The target is a bacteriocin immunity protein from Bacillota. Its binding site is a largely helical surface, engaged here by an antibody Fv with a heavy chain (HC) and a light chain (LC).

Target sequence: MRNGGQLTSQEFEEIKMLACKAIRASNKKSAEPFIKRLDFMQKTLDIEPYKRNVLAELVSYVSAASGRVSDKEHWIGAVNQSLFKLEPSSEDIGEMI

Starting design: VH: QVQLQESGPGLVKPSETLSLTCTVSGFSVTSHSLHWVRQAPGKGLEWLGVIYTNGDTDYNTPFTSRLTISVDTSKNQFSLKLSSVTAADTAVYYCARFLSSTLDHWGQGTLVTVSS VL: EIVLTQSPDFQSVTPKEKVTITCRASQSVGIYLHWYQQKPDQSPKLLIKHASTLVSGIPSRFSGSGSGTDFTLTINSLEAEDAATYYCQQAYVGPFTFGQGTKLEIK

Computed backbone of the complex, before any changes:
């Protein structure tokens, strides 16, 4: 029985890049392609259930942080916490957004 | 050994529902997302839709009102129903497994002809 | 929807020659571009995954390159058994889309 695997470094770096691009997009419409790709990754990556749940939360937080929003800094913080939980090596946390 | 095999009627009348089953072995229908692809005679490949491991589905835009993909875990099968068919739905239908961002295993295909 | 355009649509090739097939995506798909081979009356067979990774069991004369929007499948030293139709496919976002196909024939 297979319960999924770990994120690869390449997968993690793509997730981080997409989150960054979505948050930095000038409006929600411009953020949409990056959020759609993140959502597709959440649905299709062969990863363990914990990481899949964290990635699902990340997609939601990225959407909330994108565009002109009143509490953007709060949502960016949530995005960074989710990225920390996703990282393949917890001892070597890459640069956050 | 991973295998997928399509089954169902080869002839369907216009306006009726095309119904196909994909029987899989070597893996569980709950462990991978499962896809349907078709190919009209002499034409290219057309993606129809997917059922994800959590039971959600996504369908290609032209088919959203007519297509249903479902899974039967007790039989290790998943199925396709396409309603209100016309001659344009005549095609070879393939089921396929999704792994590592690829459709890595395909069934043999089954021809479905829509004709009076 | 991401449109994939292959070139050429058809090519007649002498054995042992190099064949190059291109696939252009209407928007970036990163490395999530795959190549399939389909022989007459057979299902598609995965050749190259993630733009450039050769699938286990596929002869080394096949290779792929590219990222983003421009991709290439190369067959070095074509063999008779390589006569088939080749499709590119993107798996970056739904709906999945395929190129229109490139048919190779042997002279």
């Amino acid at each position: 029985m297979r319960n999924g695997g770990q994120l690869t470094s390449q997968e993690f770096e793509e997730i981080k890049m997409l989150a960054c691009k979505a948050i930095r997009a000038s409006n929600k419409k411009s953020a949409e392609p990056f959020i759609k790709r993140l959502d597709f990754m959440q649905k299709t990556l062969d990863i363990e259930p914990y990481k899949r749940n964290v990635l699902a939360e990340l997609v939601s937080y990225v959407s909330a942080a994108s565009g002109r929003v009143s509490d953007k800094e709060h949502w960016i913080g949530a995005v960074n916490q989710s990225l920390f939980k996703l990282e393949p090596s917890s001892e070597d946390i890459g640069e956050m957004i | 050994q991973v295998q997928l095999q399509e089954s169902g009627p080869g002839l369907v009348k216009p306006s009726e529902t095309l119904s196909l089953t994909c029987t899989v072995s070597g893996f569980s229908v709950t462990s991978h997302s499962l896809h349907w692809v078709r190919q009209a005679p002499g034409k290219g490949l057309e993606w129809l839709g997917v059922i994800y491991t959590n039971g959600d589905t996504d369908y290609n835009t032209p088919f959203t009102s007519r297509l249903t993909i479902s899974v039967d875990t007790s039989k290790n099968q998943f199925s396709l129903k396409l309603s209100s068919v016309t001659a344009a739905d005549t095609a070879v239908y393939y089921c396929a497994r999704f792994l590592s961002s690829t459709l890595d295993h395909w069934g043999q295909g089954t021809l479905v002809t829509v004709s009076s | 929807e991401i449109v994939l355009t292959q070139s050429p649509d058809f090519q007649s090739v002498t054995p042992k020659e190099k064949v190059t097939i291109t696939c252009r995506a209407s928007q970036s798909v990163g490395i999530y571009l795959h190549w399939y081979q389909q022989k007459p009356d057979q299902s598609p067979k995965l050749l190259i995954k993630h733009a450039s990774t050769l699938v286990s069991g596929i002869p080394s004369r096949f290779s792929g390159s590219g990222s983003g929007t421009d991709f290439t499948l190369t067959i070095n030293s074509l063999e008779a058994e390589d006569a088939a139709t080749y499709y590119c496919q993107q798996a970056y976002v739904g709906p999945f889309t395929f190129g229109q196909g490139t048919k190779l024939e042997i002279k």

Numbering runs sequentially along each chain rather than following an antibody scheme, and binder residues are prefixed HC or LC. At the start, the light chain contacts target E14, R37 and F40, while the heavy chain rests against target K43 and T44. None of these binders has been made or assayed, so all structures and outcomes are computed.

## Mutant 1: LC Y92G

In this binder, LC Y92G is predicted to reduce binding sharply. The tyrosine lies against target R37 and hydrogen-bonds to it through the backbone, but the mutant cannot be placed reliably. Glycine keeps those backbone atoms, so lost side-chain packing or a looser loop may be responsible.

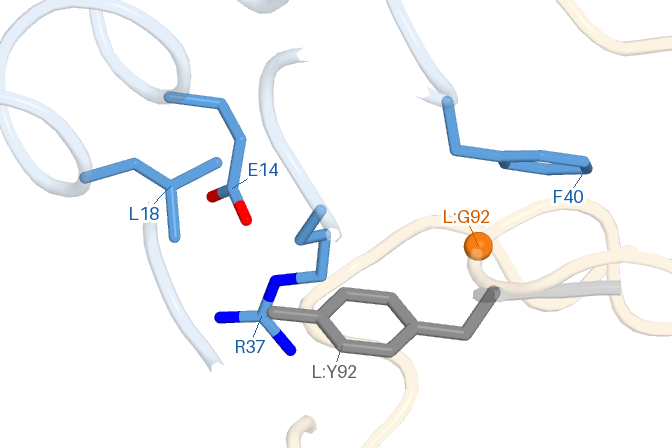
LC Y92G near target E14, L18, R37 and F40, with the old side chain gray, the new residue orange and target residues blue. In every panel, a dashed line is a polar contact in that particular model; the text counts only contacts that most of the models share.

## Mutant 2: HC F98Q and LC I31S

Predicted affinity following HC F98Q and LC I31S turns out lower. HC F98 leans on target T44, whereas LC I31 has no steady contact. The mutant's pose is uncertain. Losing the aromatic ring is a plausible cost, though the two swaps cannot be separated.

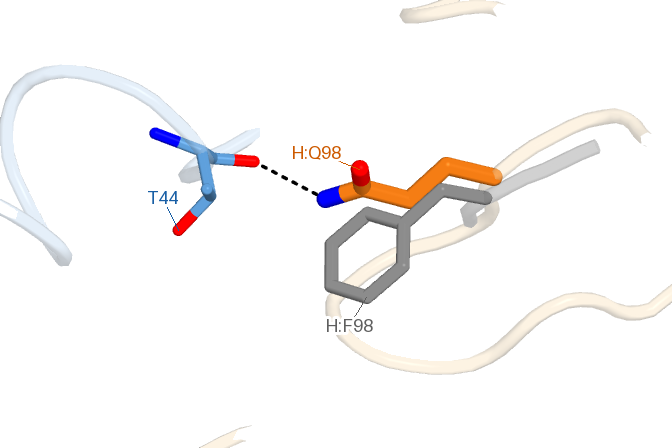
HC F98Q beside target T44.

## Mutant 3: HC L99K

Given HC L99K, the binder is expected to bind far better, making this the best design so far. The leucine only grazes target D46, and the lysine holds no lasting contact, but neighboring HC F98 gains packing against target F40. The swap may act indirectly by reshaping CDR-H3, or its positive charge may suit the nearby target aspartate.

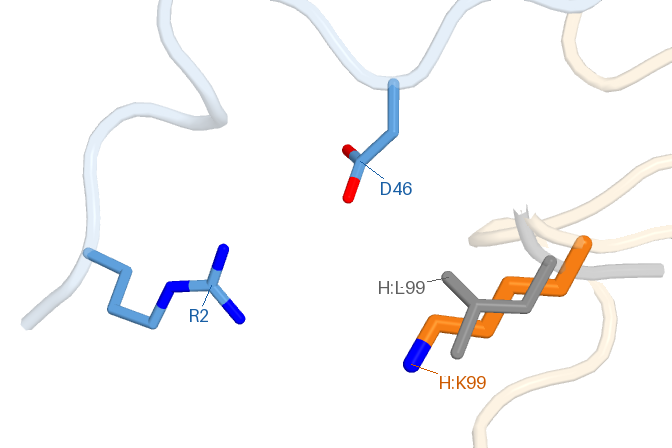
HC L99K with target R2 and D46.

## Mutant 4: LC Y32T and LC Y92V

The variant with LC Y32T and LC Y92V looks, as modelled, like a much worse binder than the best design so far. Both tyrosines pack against and hydrogen-bond to target R37, and LC Y32 does the same with target E14. No convincing pose remains, perhaps because short, branched side chains cannot cover the arginine as rings do.

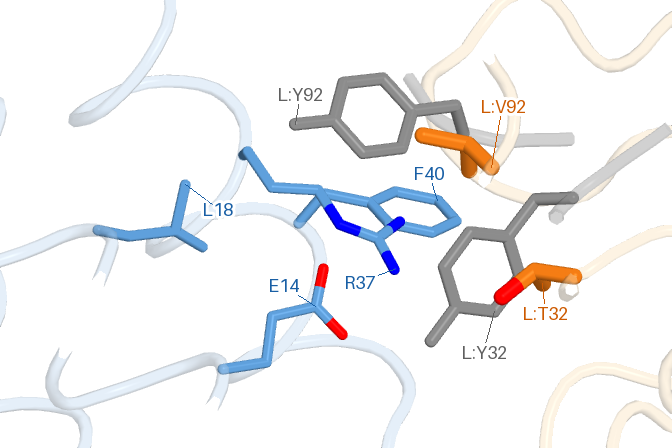
LC Y32T and LC Y92V among target E14, L18, R37 and F40.

## Mutant 5: HC Y52R

Here, HC Y52R reduces predicted binding. The tyrosine rests on target K43 and T44, while the arginine keeps only K43. HC F98 also loses its hold on target F40 and T44. A positive charge beside a lysine probably unsettles this patch.

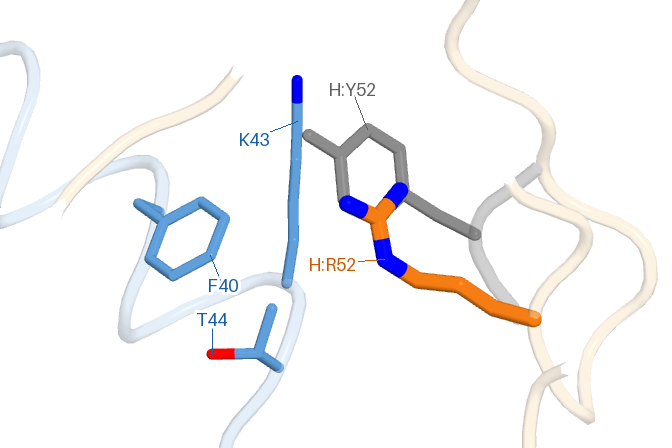
HC Y52R facing target F40, K43 and T44.

## Mutant 6: LC A91S

Computed affinity after LC A91S comes out lower. Alanine and serine both just brush target R37 and F40, so the contacts do not explain the drop.

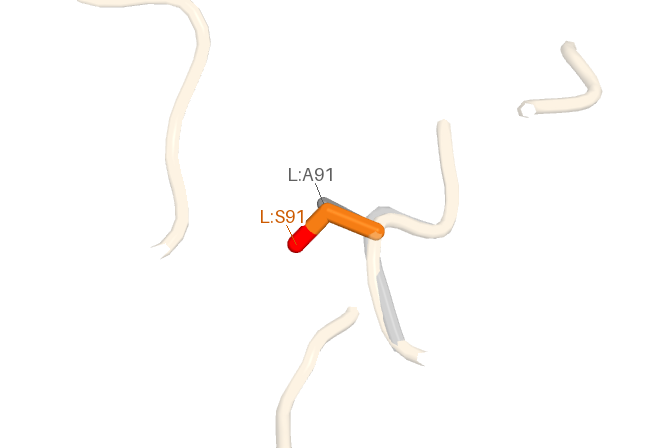
LC A91S, with no target residue near enough to draw.

## Mutant 7: LC Y32R

If the binder receives LC Y32R, it is expected to bind far worse. The tyrosine bridges target E14 and R37 through packing and hydrogen bonds, and the mutant has no dependable pose. Arginine could in principle pair with the glutamate, but it lacks the ring and may repel target R37.

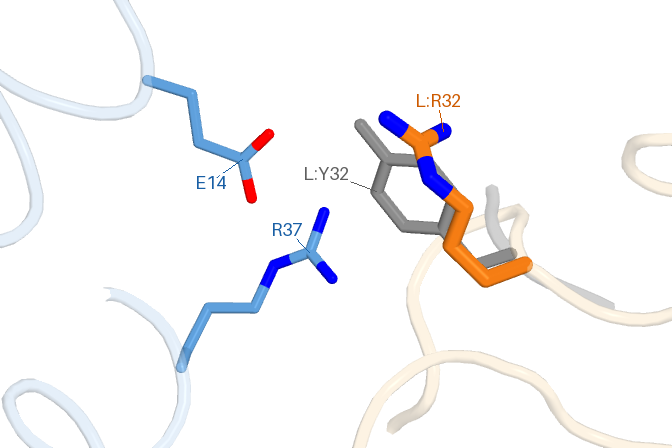
LC Y32R next to target E14 and R37.

## Mutant 8: HC D56Y and LC Y92L

With HC D56Y and LC Y92L, the modelled variant looks far weaker than the best design so far. HC D56 scarcely reaches target K43, while LC Y92 holds target R37. The new contacts are unclear, and the cost could come from the lost charge, the lost light-chain ring or both.

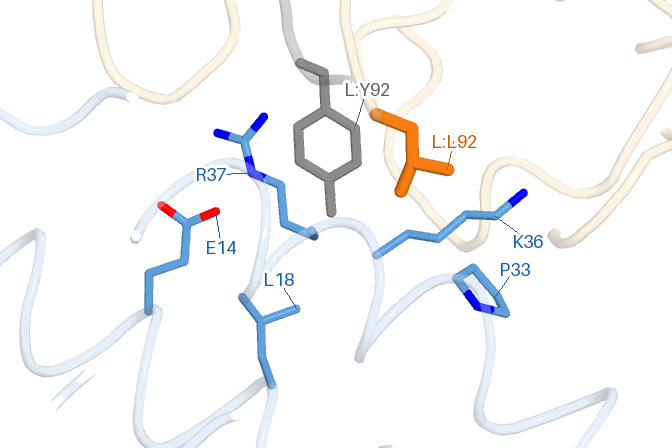
LC Y92L with target E14, L18, P33, K36 and R37.

## Mutant 9: HC D56E and LC G94P

In this binder, HC D56E and LC G94P together boost predicted binding, and both are carried forward. Where the aspartate only skims target K43, the longer glutamate forms a salt bridge. Where the glycine hardly meets target K36 and F40, the proline packs against F40 and may also stiffen CDR-L3. Either swap, or both, could account for the gain.

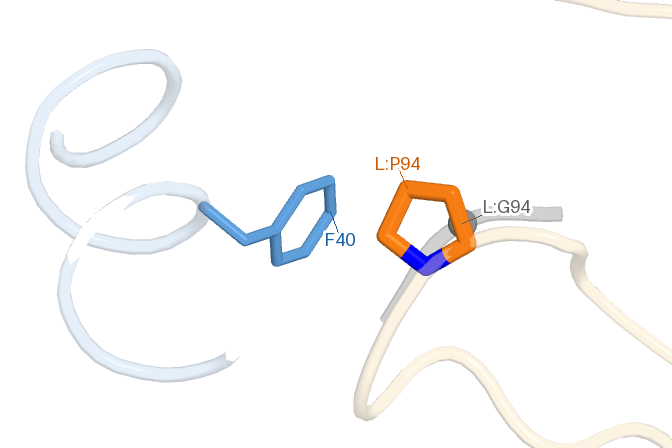
LC G94P beside target F40.

## Mutant 10: LC Y92Q

Modelled affinity following LC Y92Q turns out lower. Glutamine retains both the backbone hydrogen bond and the packing with target R37, so no lost contact explains this. A broad, rigid ring may simply cover the arginine better, which would also fit the glycine, valine and leucine mutants.

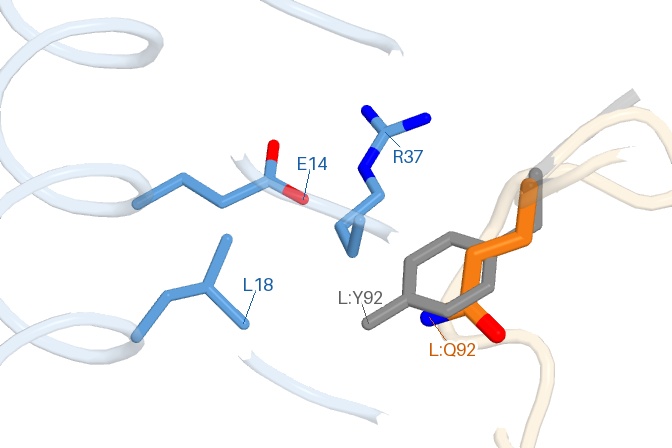
LC Y92Q near target E14, L18 and R37.

## Mutant 11: HC T53N

Given HC T53N, the binder is expected to bind about as well as before, and the threonine stays. Both small polar residues make only glancing contact with target K43, so little seems to depend on the choice between them.

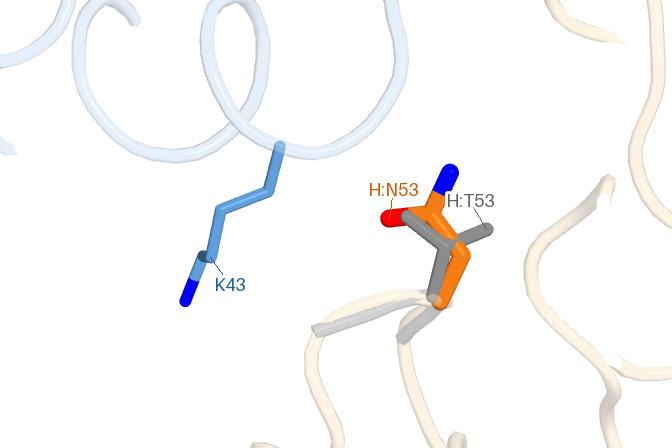
HC T53N alongside target K43.

## Mutant 12: HC Y52W and HC D58Q

The variant carrying HC Y52W and HC D58Q is predicted to be a far poorer binder than the best design so far. In that design, HC Y52 touches target F40, K43 and T44, and HC D58 forms a salt bridge with K43. The mutant finds no clear placement. Tryptophan may be too bulky, and glutamine gives up the charge, but neither effect is isolated.

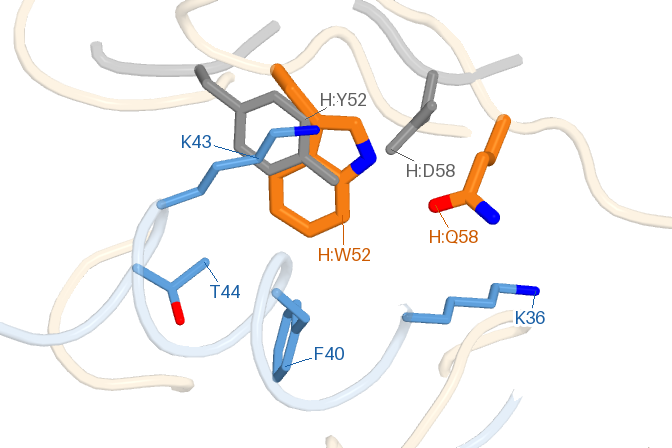
HC Y52W and HC D58Q with target K36, F40, K43 and T44.

## Mutant 13: HC L34N

In this design, HC L34N leaves predicted binding about the same and is not kept. Neither leucine nor asparagine consistently touches the target, which fits the neutral result.

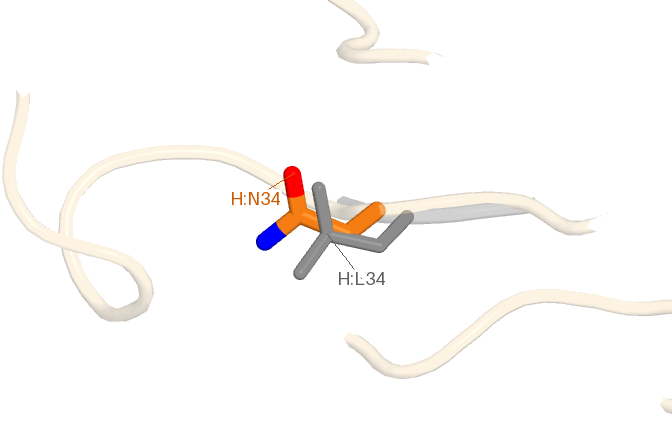
HC L34N, with no target residue within drawing range.

## Mutant 14: HC Y52I and HC T53I

Predicted affinity after HC Y52I and HC T53I is far lower. The tyrosine spans target F40, K43 and T44, the threonine lies at the fringe of K43, and the mutant's pose is unresolved. Losing the ring is the likelier cause, although the paired swap leaves that open.

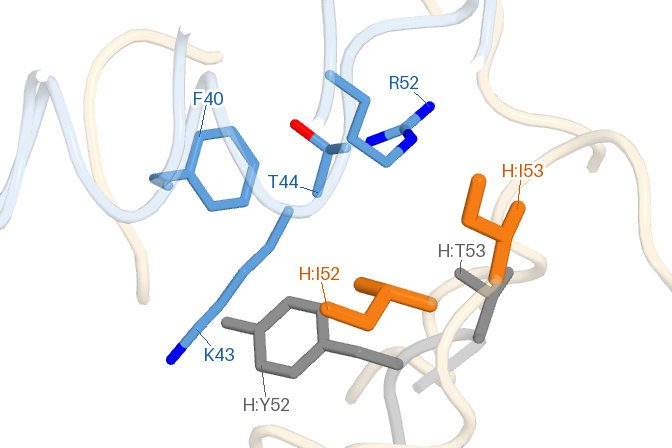
HC Y52I and HC T53I near target F40, K43, T44 and R52.

## Mutant 15: LC V93K

If the binder is given LC V93K, it is expected to bind much worse. The valine nestles against target R37, and with lysine no trustworthy pose emerges. A long, positive side chain is probably unwelcome beside target K36 and R37.

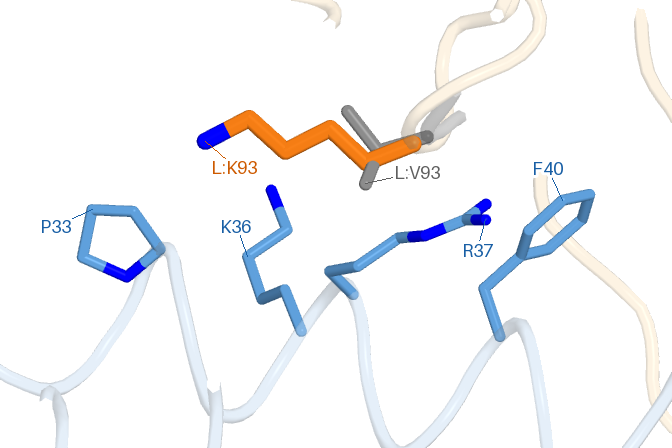
LC V93K laid onto the earlier design's pose, with target P33, K36, R37 and F40.

## Mutant 16: HC E56Y

As computed, the HC E56Y variant looks like a far worse binder than the best design so far. It removes the glutamate that pairs with target K43, and the complex no longer takes a definite shape. Mutant 8 also has tyrosine here, but this single swap isolates its cost, suggesting that a bulky neutral ring is a poor substitute for an acid.

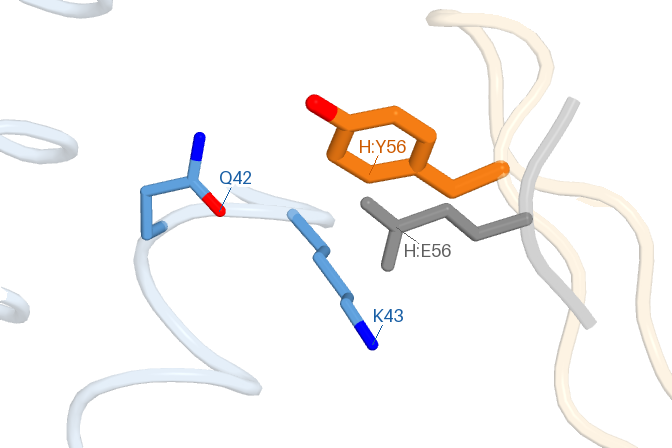
HC E56Y beside target Q42 and K43.

## Mutant 17: LC F96L

In this binder, LC F96L boosts predicted binding and is kept. Leucine packs against target F40 as phenylalanine does, while HC S100 gains a backbone hydrogen bond to target D46. The smaller hydrophobic side chain may let CDR-H3 settle closer to the target.

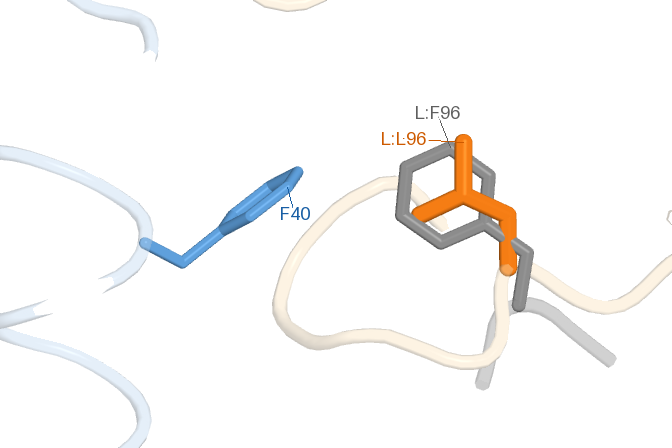
LC F96L next to target F40.

## What the target wants

The best design overall carries HC D56E, HC L99K, LC G94P and LC F96L. It is predicted to bind far better than the start, and its interface is modelled with confidence.

Final design: VH: QVQLQESGPGLVKPSETLSLTCTVSGFSVTSHSLHWVRQAPGKGLEWLGVIYTNGETDYNTPFTSRLTISVDTSKNQFSLKLSSVTAADTAVYYCARFKSSTLDHWGQGTLVTVSS VL: EIVLTQSPDFQSVTPKEKVTITCRASQSVGIYLHWYQQKPDQSPKLLIKHASTLVSGIPSRFSGSGSGTDFTLTINSLEAEDAATYYCQQAYVPPLTFGQGTKLEIK

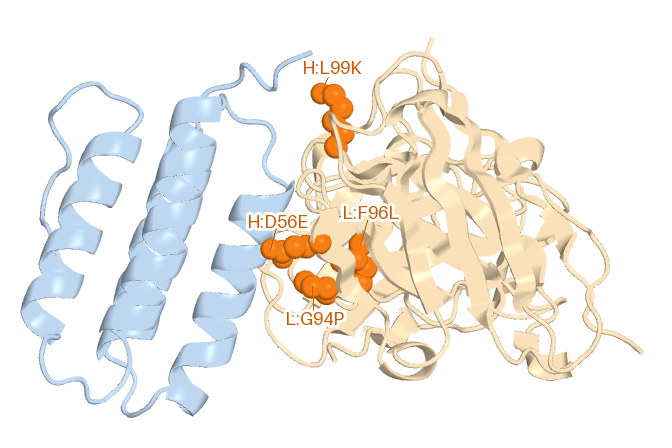
The whole final complex, with the target pale blue, the binder pale orange and the side chains that differ from the start as orange spheres.

Around target R37, the predictions favor tyrosines at LC 32 and LC 92, with LC Y32 also reaching target E14, and a compact valine at LC 93 against target K36 and R37. Around target F40, they favor a hydrophobic enclosure: aromatic HC Y52 and HC F98, which also cover target T44, together with LC P94 and a leucine rather than phenylalanine at LC 96. LC P94 adds a backbone hydrogen bond to target K36.

Polar contacts complete the modelled interface. The acids HC E56 and HC D58 pair with target K43, and HC S100 hydrogen-bonds to target D46. Lysine is preferred to leucine at HC 99, despite making no steady contact.

The predictions argue against replacing the interface tyrosines, placing serine at LC 91 or putting tyrosine at HC 56. They also disfavor positive charge at LC 32, LC 93 and HC 52, where it would face the target's own arginine and lysines.